# Fitting a helical minibinder to a BLOC-1 subunit

A helical surface that mixes hydrophobic and charged side chains poses a double problem: a binder must shield the former from water while leaving the latter solvated or paired. Here that surface belonged to biogenesis of lysosome-related organelles complex 1 (BLOC-1) subunit 1, from flowering plants (Mesangiospermae). All structures and binding effects described here were computed, not measured.

Target sequence: MNTTQLPPSRSHSVASPSEMEKSQADTGNLQASLTQLINDHNRSSLRLREHTEKAKRDAIRKAVRVSDLLVDAVNGGVEQSFVNEKRIELEIRLLSATIARFMKQTDRWLATTHAFNTAFKRS

Starting binder sequence: MTPEERREAEEEIEALLQELLRIARRIRAIADDDSISDDEKVAAAAERLARILRVIARIKELQRRLRAS

This is the structural model for those sequences.
Amino acid sequence: MNTTQLPPSRSHSVASPSEMEKSQADTGNLQASLTQLINDHNRSSLRLREHTEKAKRDAIRKAVRVSDLLVDAVNGGVEQSFVNEKRIELEIRLLSATIARFMKQTDRWLATTHAFNTAFKRS
Amino acid sequence: MTPEERREAEEEIEALLQELLRIARRIRAIADDDSISDDEKVAAAAERLARILRVIARIKELQRRLRAS
Repeated sequence: MNTTQLPPSRSHSVASPSEMEKSQADTGNLQASLTQLINDHNRSSLRLREHTEKAKRDAIRKAVRVSDLLVDAVNGGVEQSFVNEKRIELEIRLLSATIARFMKQTDRWLATTHAFNTAFKRS
Repeated sequence: MTPEERREAEEEIEALLQELLRIARRIRAIADDDSISDDEKVAAAAERLARILRVIARIKELQRRLRAS
């Protein structure tokens, strides 16, 4: 019975050949796992960027749509010789509703883009 | 509301409608400018749309005053 207790003085036991082979296999498995995580992240980032770019183009298109509707509504009100309070209210209600719909879509888009950028920054 | 106050409110509404037209034309110009990135276009458009909402709120307030008189 050999009971030898050495005080721990930061000495480490030497790895056996079997432990050395296992350590090399574990390193290879870690490298493979890291490579897979990087590849999965890159794929996810590309899909997220693609969605963000499409959303930006859609928001710009909607902003132009709102601008055209606004011009039409204001020009319609300006063409009359008398300003009618009810007509002005109806046209402003239409403009306000159109703008509000765009602002809700833009806010949703901007919030989504901010969340994407935050998640991208963390990765 | 006095006749003079009514006239002033109607003149302000007309000026505000012209401001809306100016902002809308600027949004169109920004959207059509190929030298501006999509990020810049969205930011500039959103800023100007927020300005449009403030102008519309002022017009609606003036119309409410005109209706109350």

The 69-residue binder, which served as the first lead, met the target with two helices. Every substitution below was made in the binder.

1. Leucine 20 to methionine with alanine 31 to valine seemed to diminish predicted affinity. In helix 1, Leu20 had rested against target Leu70, while Ala31 only grazed target Ile60 and Val64. The variant could not be placed reliably, and neither substitution could be blamed alone. Both were dropped.

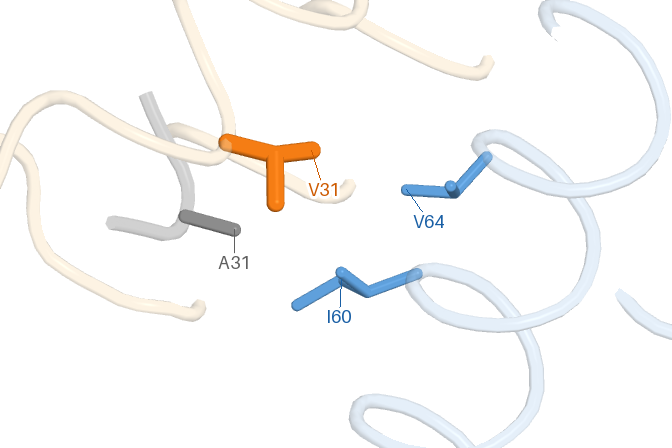
Alanine 31 to valine, with the old side chain gray, the new one orange, and target Ile60 and Val64 blue. These views use one predicted model apiece and draw its polar contacts as dashes; a bond that most other predictions lack is treated as absent in the text.

2. For arginine 28 to leucine, the model indicated impaired binding. This helix 1 arginine had lain against target Val64 and formed a salt bridge with target Asp68. Leucine cannot pair with a carboxylate, which may explain why no clear binding arrangement emerged. Arginine stayed.

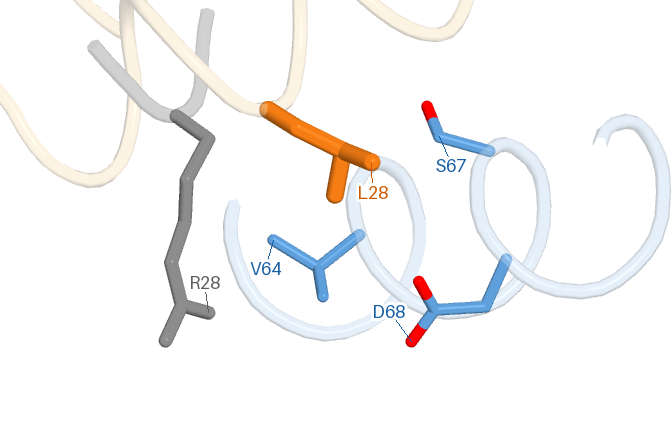
Arginine 28 to leucine, beside target Val64, Ser67 and Asp68.

3. With glutamate 10 to arginine and glutamine 63 to arginine, predicted binding improved. Position 10, in helix 1, made no persistent contact before or after. In helix 2, Gln63 had brushed target Glu85, whereas Arg63 lay against target Ser81. The binder shifted, bringing its Val42, Ile56 and Lys60 against target Ile99, Ile88 and Glu85, respectively. Added positive charge may have suited this acidic stretch, although the separate contributions were unresolved. This variant became the current lead.

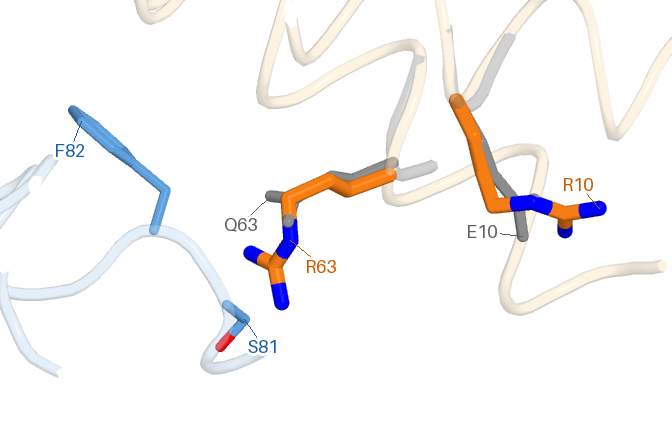
Glutamine 63 to arginine and glutamate 10 to arginine, with target Ser81 and Phe82 and the old binder laid onto the new pose.

4. Put simply, isoleucine 27 to valine with arginine 28 to proline was predicted to make the binder stick far less tightly. Ile27 had touched target Ala63, and Arg28 had engaged target Val64 and Asp68. No dependable complex emerged. Proline cannot form the salt bridge and might distort helix 1, but valine may also have contributed. Neither was kept.

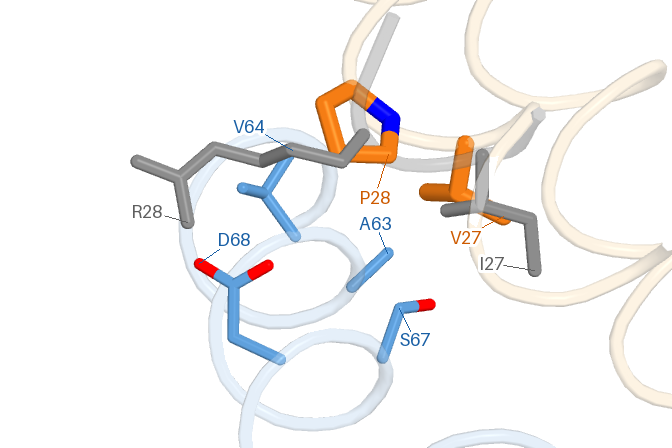
Isoleucine 27 to valine and arginine 28 to proline, near target Ala63, Val64, Ser67 and Asp68.

5. In this binder, isoleucine 59 to valine boosted predicted binding. The smaller helix 2 side chain still met target Phe82. Binder Leu20 moved from target Leu70 to Val74, and binder Ile27 reached target Ser67. Meanwhile, binder Ala24 lost its backbone hydrogen bond to that serine, and binder Ile56 left target Ile88. These exchanges did not clearly explain the gain. Val59 was carried forward.

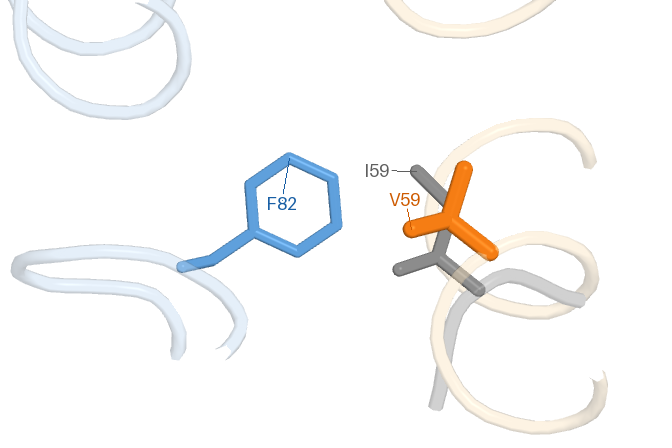
Isoleucine 59 to valine, beside target Phe82.

6. The computed verdict on arginine 25 to tyrosine was probably no real difference in affinity. Arg25, in helix 1, had no lasting partner, whereas the tyrosine leaned on target Val71. Extra contact evidently did not guarantee a benefit, and the current lead stood.

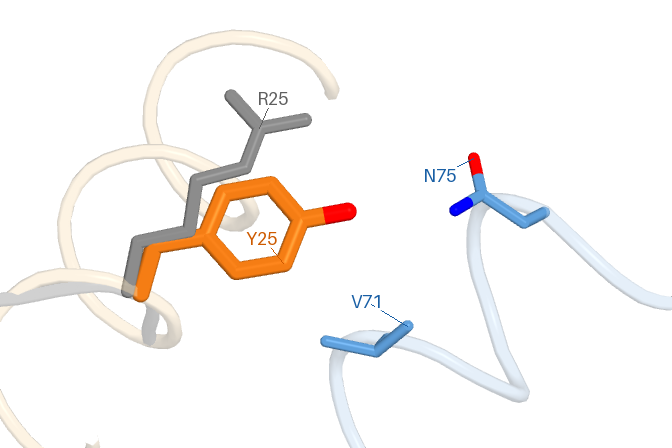
Arginine 25 to tyrosine, near target Val71 and Asn75.

7. Leucine 17 to alanine seemed to enhance predicted affinity. In helix 1, leucine had touched target Val74 and Phe82; alanine touched Val74 and Val78. Binder Arg10 and Ile13 now settled against target Glu79, while binder Leu20 left target Val74 and Phe82 and returned to Leu70. Removing bulk plausibly let the helix seat better. Ala17 joined the current lead.

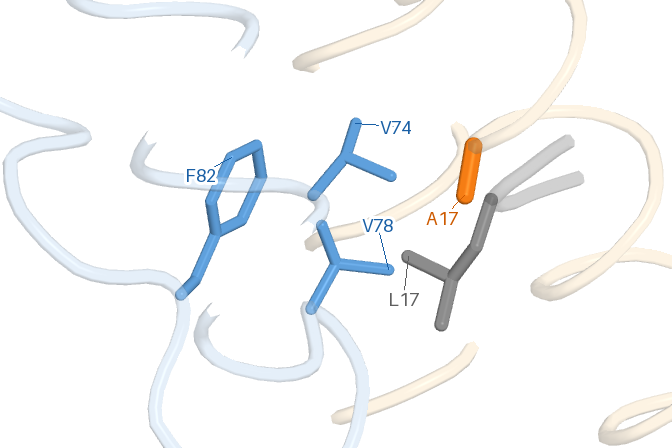
Leucine 17 to alanine, with target Val74, Val78 and Phe82.

8. For alanine 24 to glycine, the model indicated severely impaired binding. Alanine had nestled against target Ser67 and Leu70; glycine offered only a backbone hydrogen bond to Ser67. Binder Arg63 gained a salt bridge with target Glu85, but binder Arg10 and Ala17 lost target Glu79 and Val74, respectively. Deleting the methyl group probably both reduced packing and loosened helix 1. Alanine was retained.

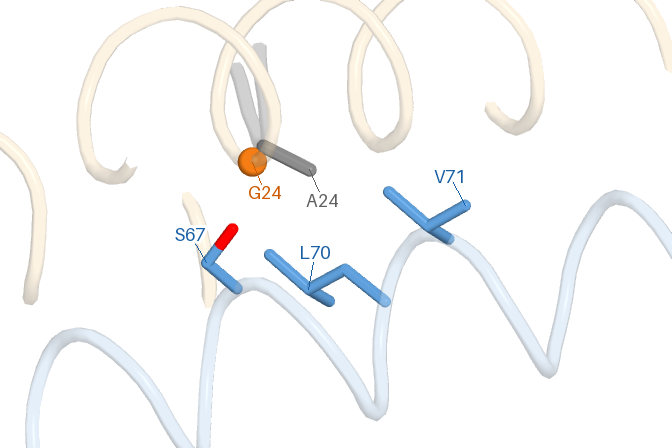
Alanine 24 to glycine, beside target Ser67, Leu70 and Val71.

9. With lysine 41 to glutamate and arginine 63 to proline, predicted binding worsened greatly. In the current lead, Lys41 touched target Ile60, while Arg63 hydrogen-bonded to the backbone of target loop residues Val78, Glu79 and Gln80. The variant's placement was uncertain. Proline cannot donate those bonds and could disrupt helix 2, though the charge reversal might also have mattered. Both were discarded.

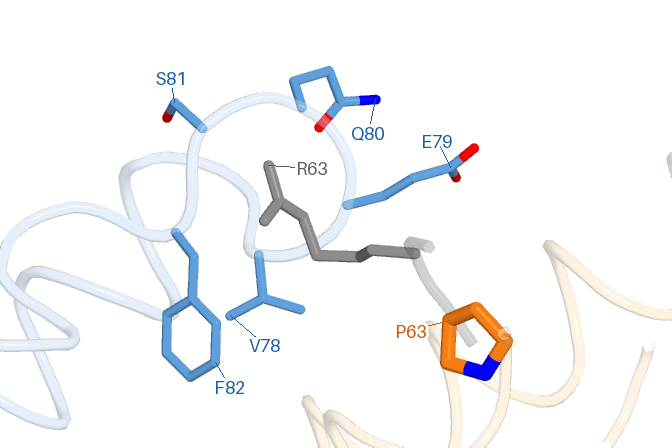
Arginine 63 to proline, with the variant laid onto the earlier design's pose beside target Val78 through Phe82.

10. Put simply, leucine 20 to isoleucine was expected to make the binder hold much less tightly. Leu20 had contacted target Leu70, and its isomer gave no trustworthy complex. Because the two are similarly hydrophobic, shape was the likely cause: isoleucine branches closer to the backbone. Leucine stayed.

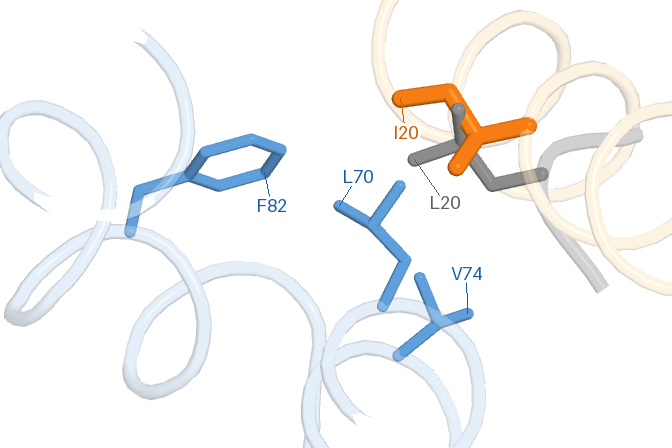
Leucine 20 to isoleucine, near target Leu70, Val74 and Phe82.

11. In this binder, leucine 21 to serine sharply reduced predicted binding. The helix 1 leucine had covered target Val71; serine touched Val74 instead. Binder Ala46 reached target Ile99, but binder Arg10 and Ile13 lost target Glu79. A small polar group was presumably a poor cover for this hydrophobic patch, and the variant was set aside.

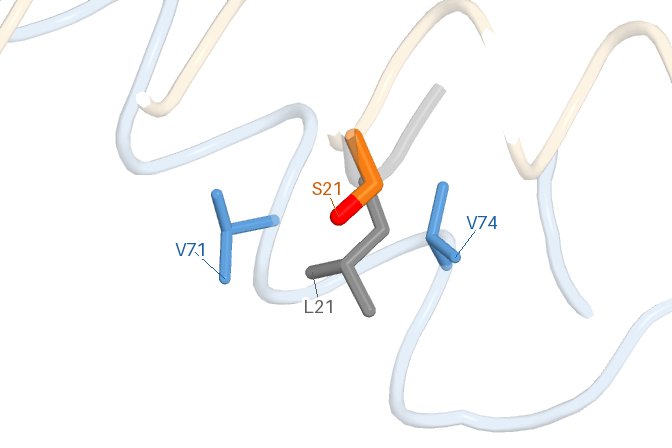
Leucine 21 to serine, with target Val71 and Val74.

12. The computed verdict on valine 42 to serine with isoleucine 56 to asparagine was a probable large loss of affinity. In helix 2, Val42 had sat among target Lys56, Ile60, Ile99 and Phe102, and Ile56 among target Phe82, Glu85, Ile88 and Glu89. No convincing arrangement remained, perhaps because both packing sites had become polar. Neither substitution was adopted.

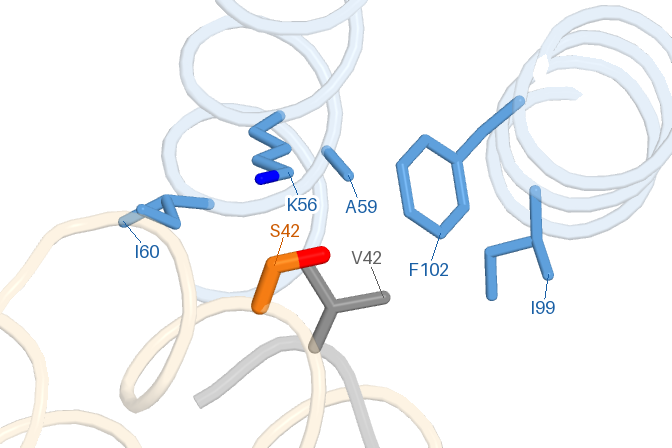
Valine 42 to serine, among target Lys56, Ile60, Ile99 and Phe102.

13. Isoleucine 27 to tyrosine seemed to diminish predicted affinity greatly. Tyrosine kept the contact with target Ala63 but lost Ser67. Binder Arg10 and Ile13 no longer rested on target Glu79, nor binder Val42 on target Ile99. The large ring may have pushed the partners out of alignment. Isoleucine remained.

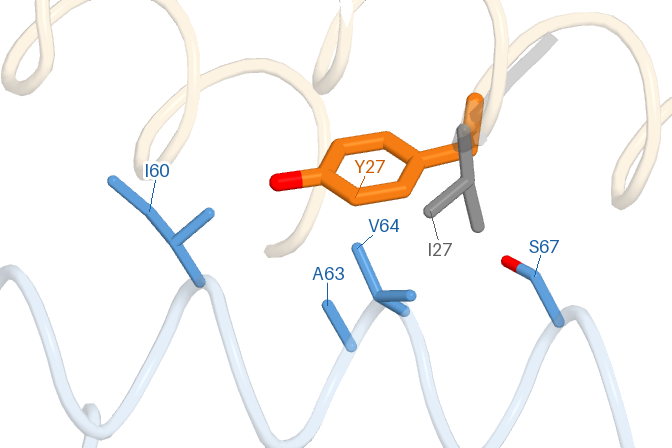
Isoleucine 27 to tyrosine, near target Ile60, Ala63, Val64 and Ser67.

14. For valine 42 to serine alone, the model indicated severely impaired binding. The binder again lacked a reliable placement, suggesting that the cluster of target Ile60, Ile99 and Phe102 needed a nonpolar partner. Serine thus sufficed for a large loss, leaving the asparagine's role in variant 12 unknown. Valine was kept.

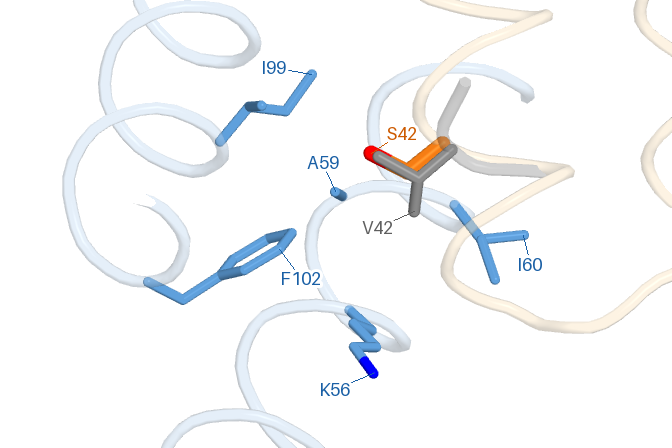
Valine 42 to serine, with the variant laid onto the earlier design's pose among target Lys56, Ile60, Ile99 and Phe102.

15. With arginine 63 to tyrosine, predicted binding worsened greatly. Tyrosine lay against target Val78, Glu79 and Val83 and hydrogen-bonded to the Glu79 backbone, but arginine's bonds to Val78 and Gln80 disappeared. Binder Lys60 gained packing against target Glu89, while binder Arg10, Ile13 and Val42 lost packing as in variant 13. Arginine's multiple hydrogen-bond donors probably suited the loop better, and it stayed.

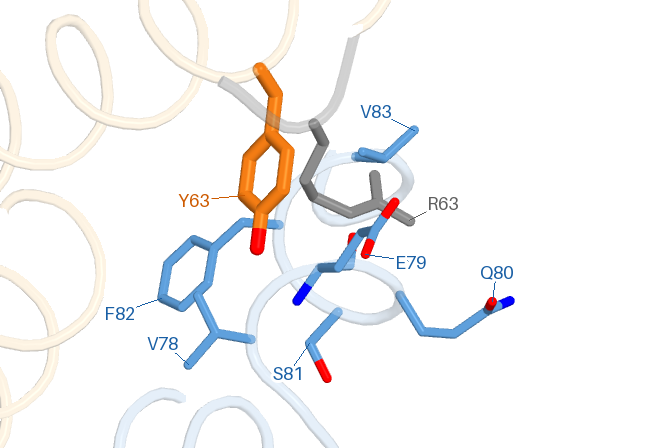
Arginine 63 to tyrosine, beside target Val78 through Val83.

16. Put simply, arginine 10 to tyrosine was predicted to make the binder stick far less tightly. Although unpaired when introduced, Arg10 formed a salt bridge with target Glu79 in the current lead. Neutral tyrosine could not replace that charge, a likely reason that no well-defined complex appeared. The substitution was dropped.

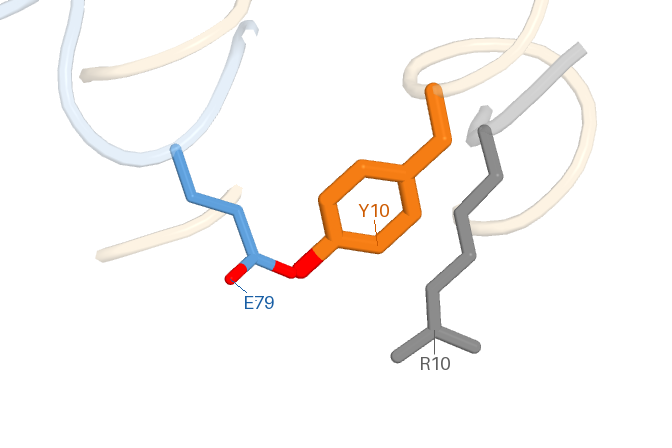
Arginine 10 to tyrosine, beside target Glu79.

The best design overall was variant 7, predicted to bind far better than the start, with a confidently modelled interface. It carried the new residues Arg10, Ala17, Val59 and Arg63.

Final binder sequence: MTPEERREAREEIEALAQELLRIARRIRAIADDDSISDDEKVAAAAERLARILRVIARVKELRRRLRAS

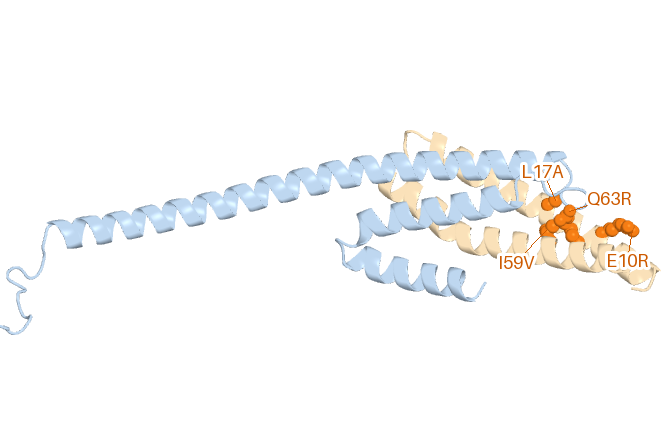
The whole final complex, with the target pale blue, the binder pale orange, and side chains that differ from the start as orange spheres.

Against this target, the predictions favored a closely fitted nonpolar face. On binder helix 1, that meant Leu20 and Leu21 against target Leu70 and Val71, Ala24 against target Ser67 and Leu70, and Ile27 against target Ala63. On helix 2, it meant Val42 in the cluster around target Ile60. Binder Leu49, Ile52, Leu53 and Ile56 extended this face but were not tested individually. At binder positions 17 and 59, the smaller alanine and valine were preferred.

Around that face, the predictions favored arginine: binder Arg10 for target Glu79, Arg28 for target Asp68, and Arg63 for the target loop's backbone. They disfavored removing those charges, placing serine at 21 or 42, and introducing isoleucine at 20, glycine at 24 or tyrosine at 27. Proline within either helix also appeared risky, although it was only tested alongside other substitutions.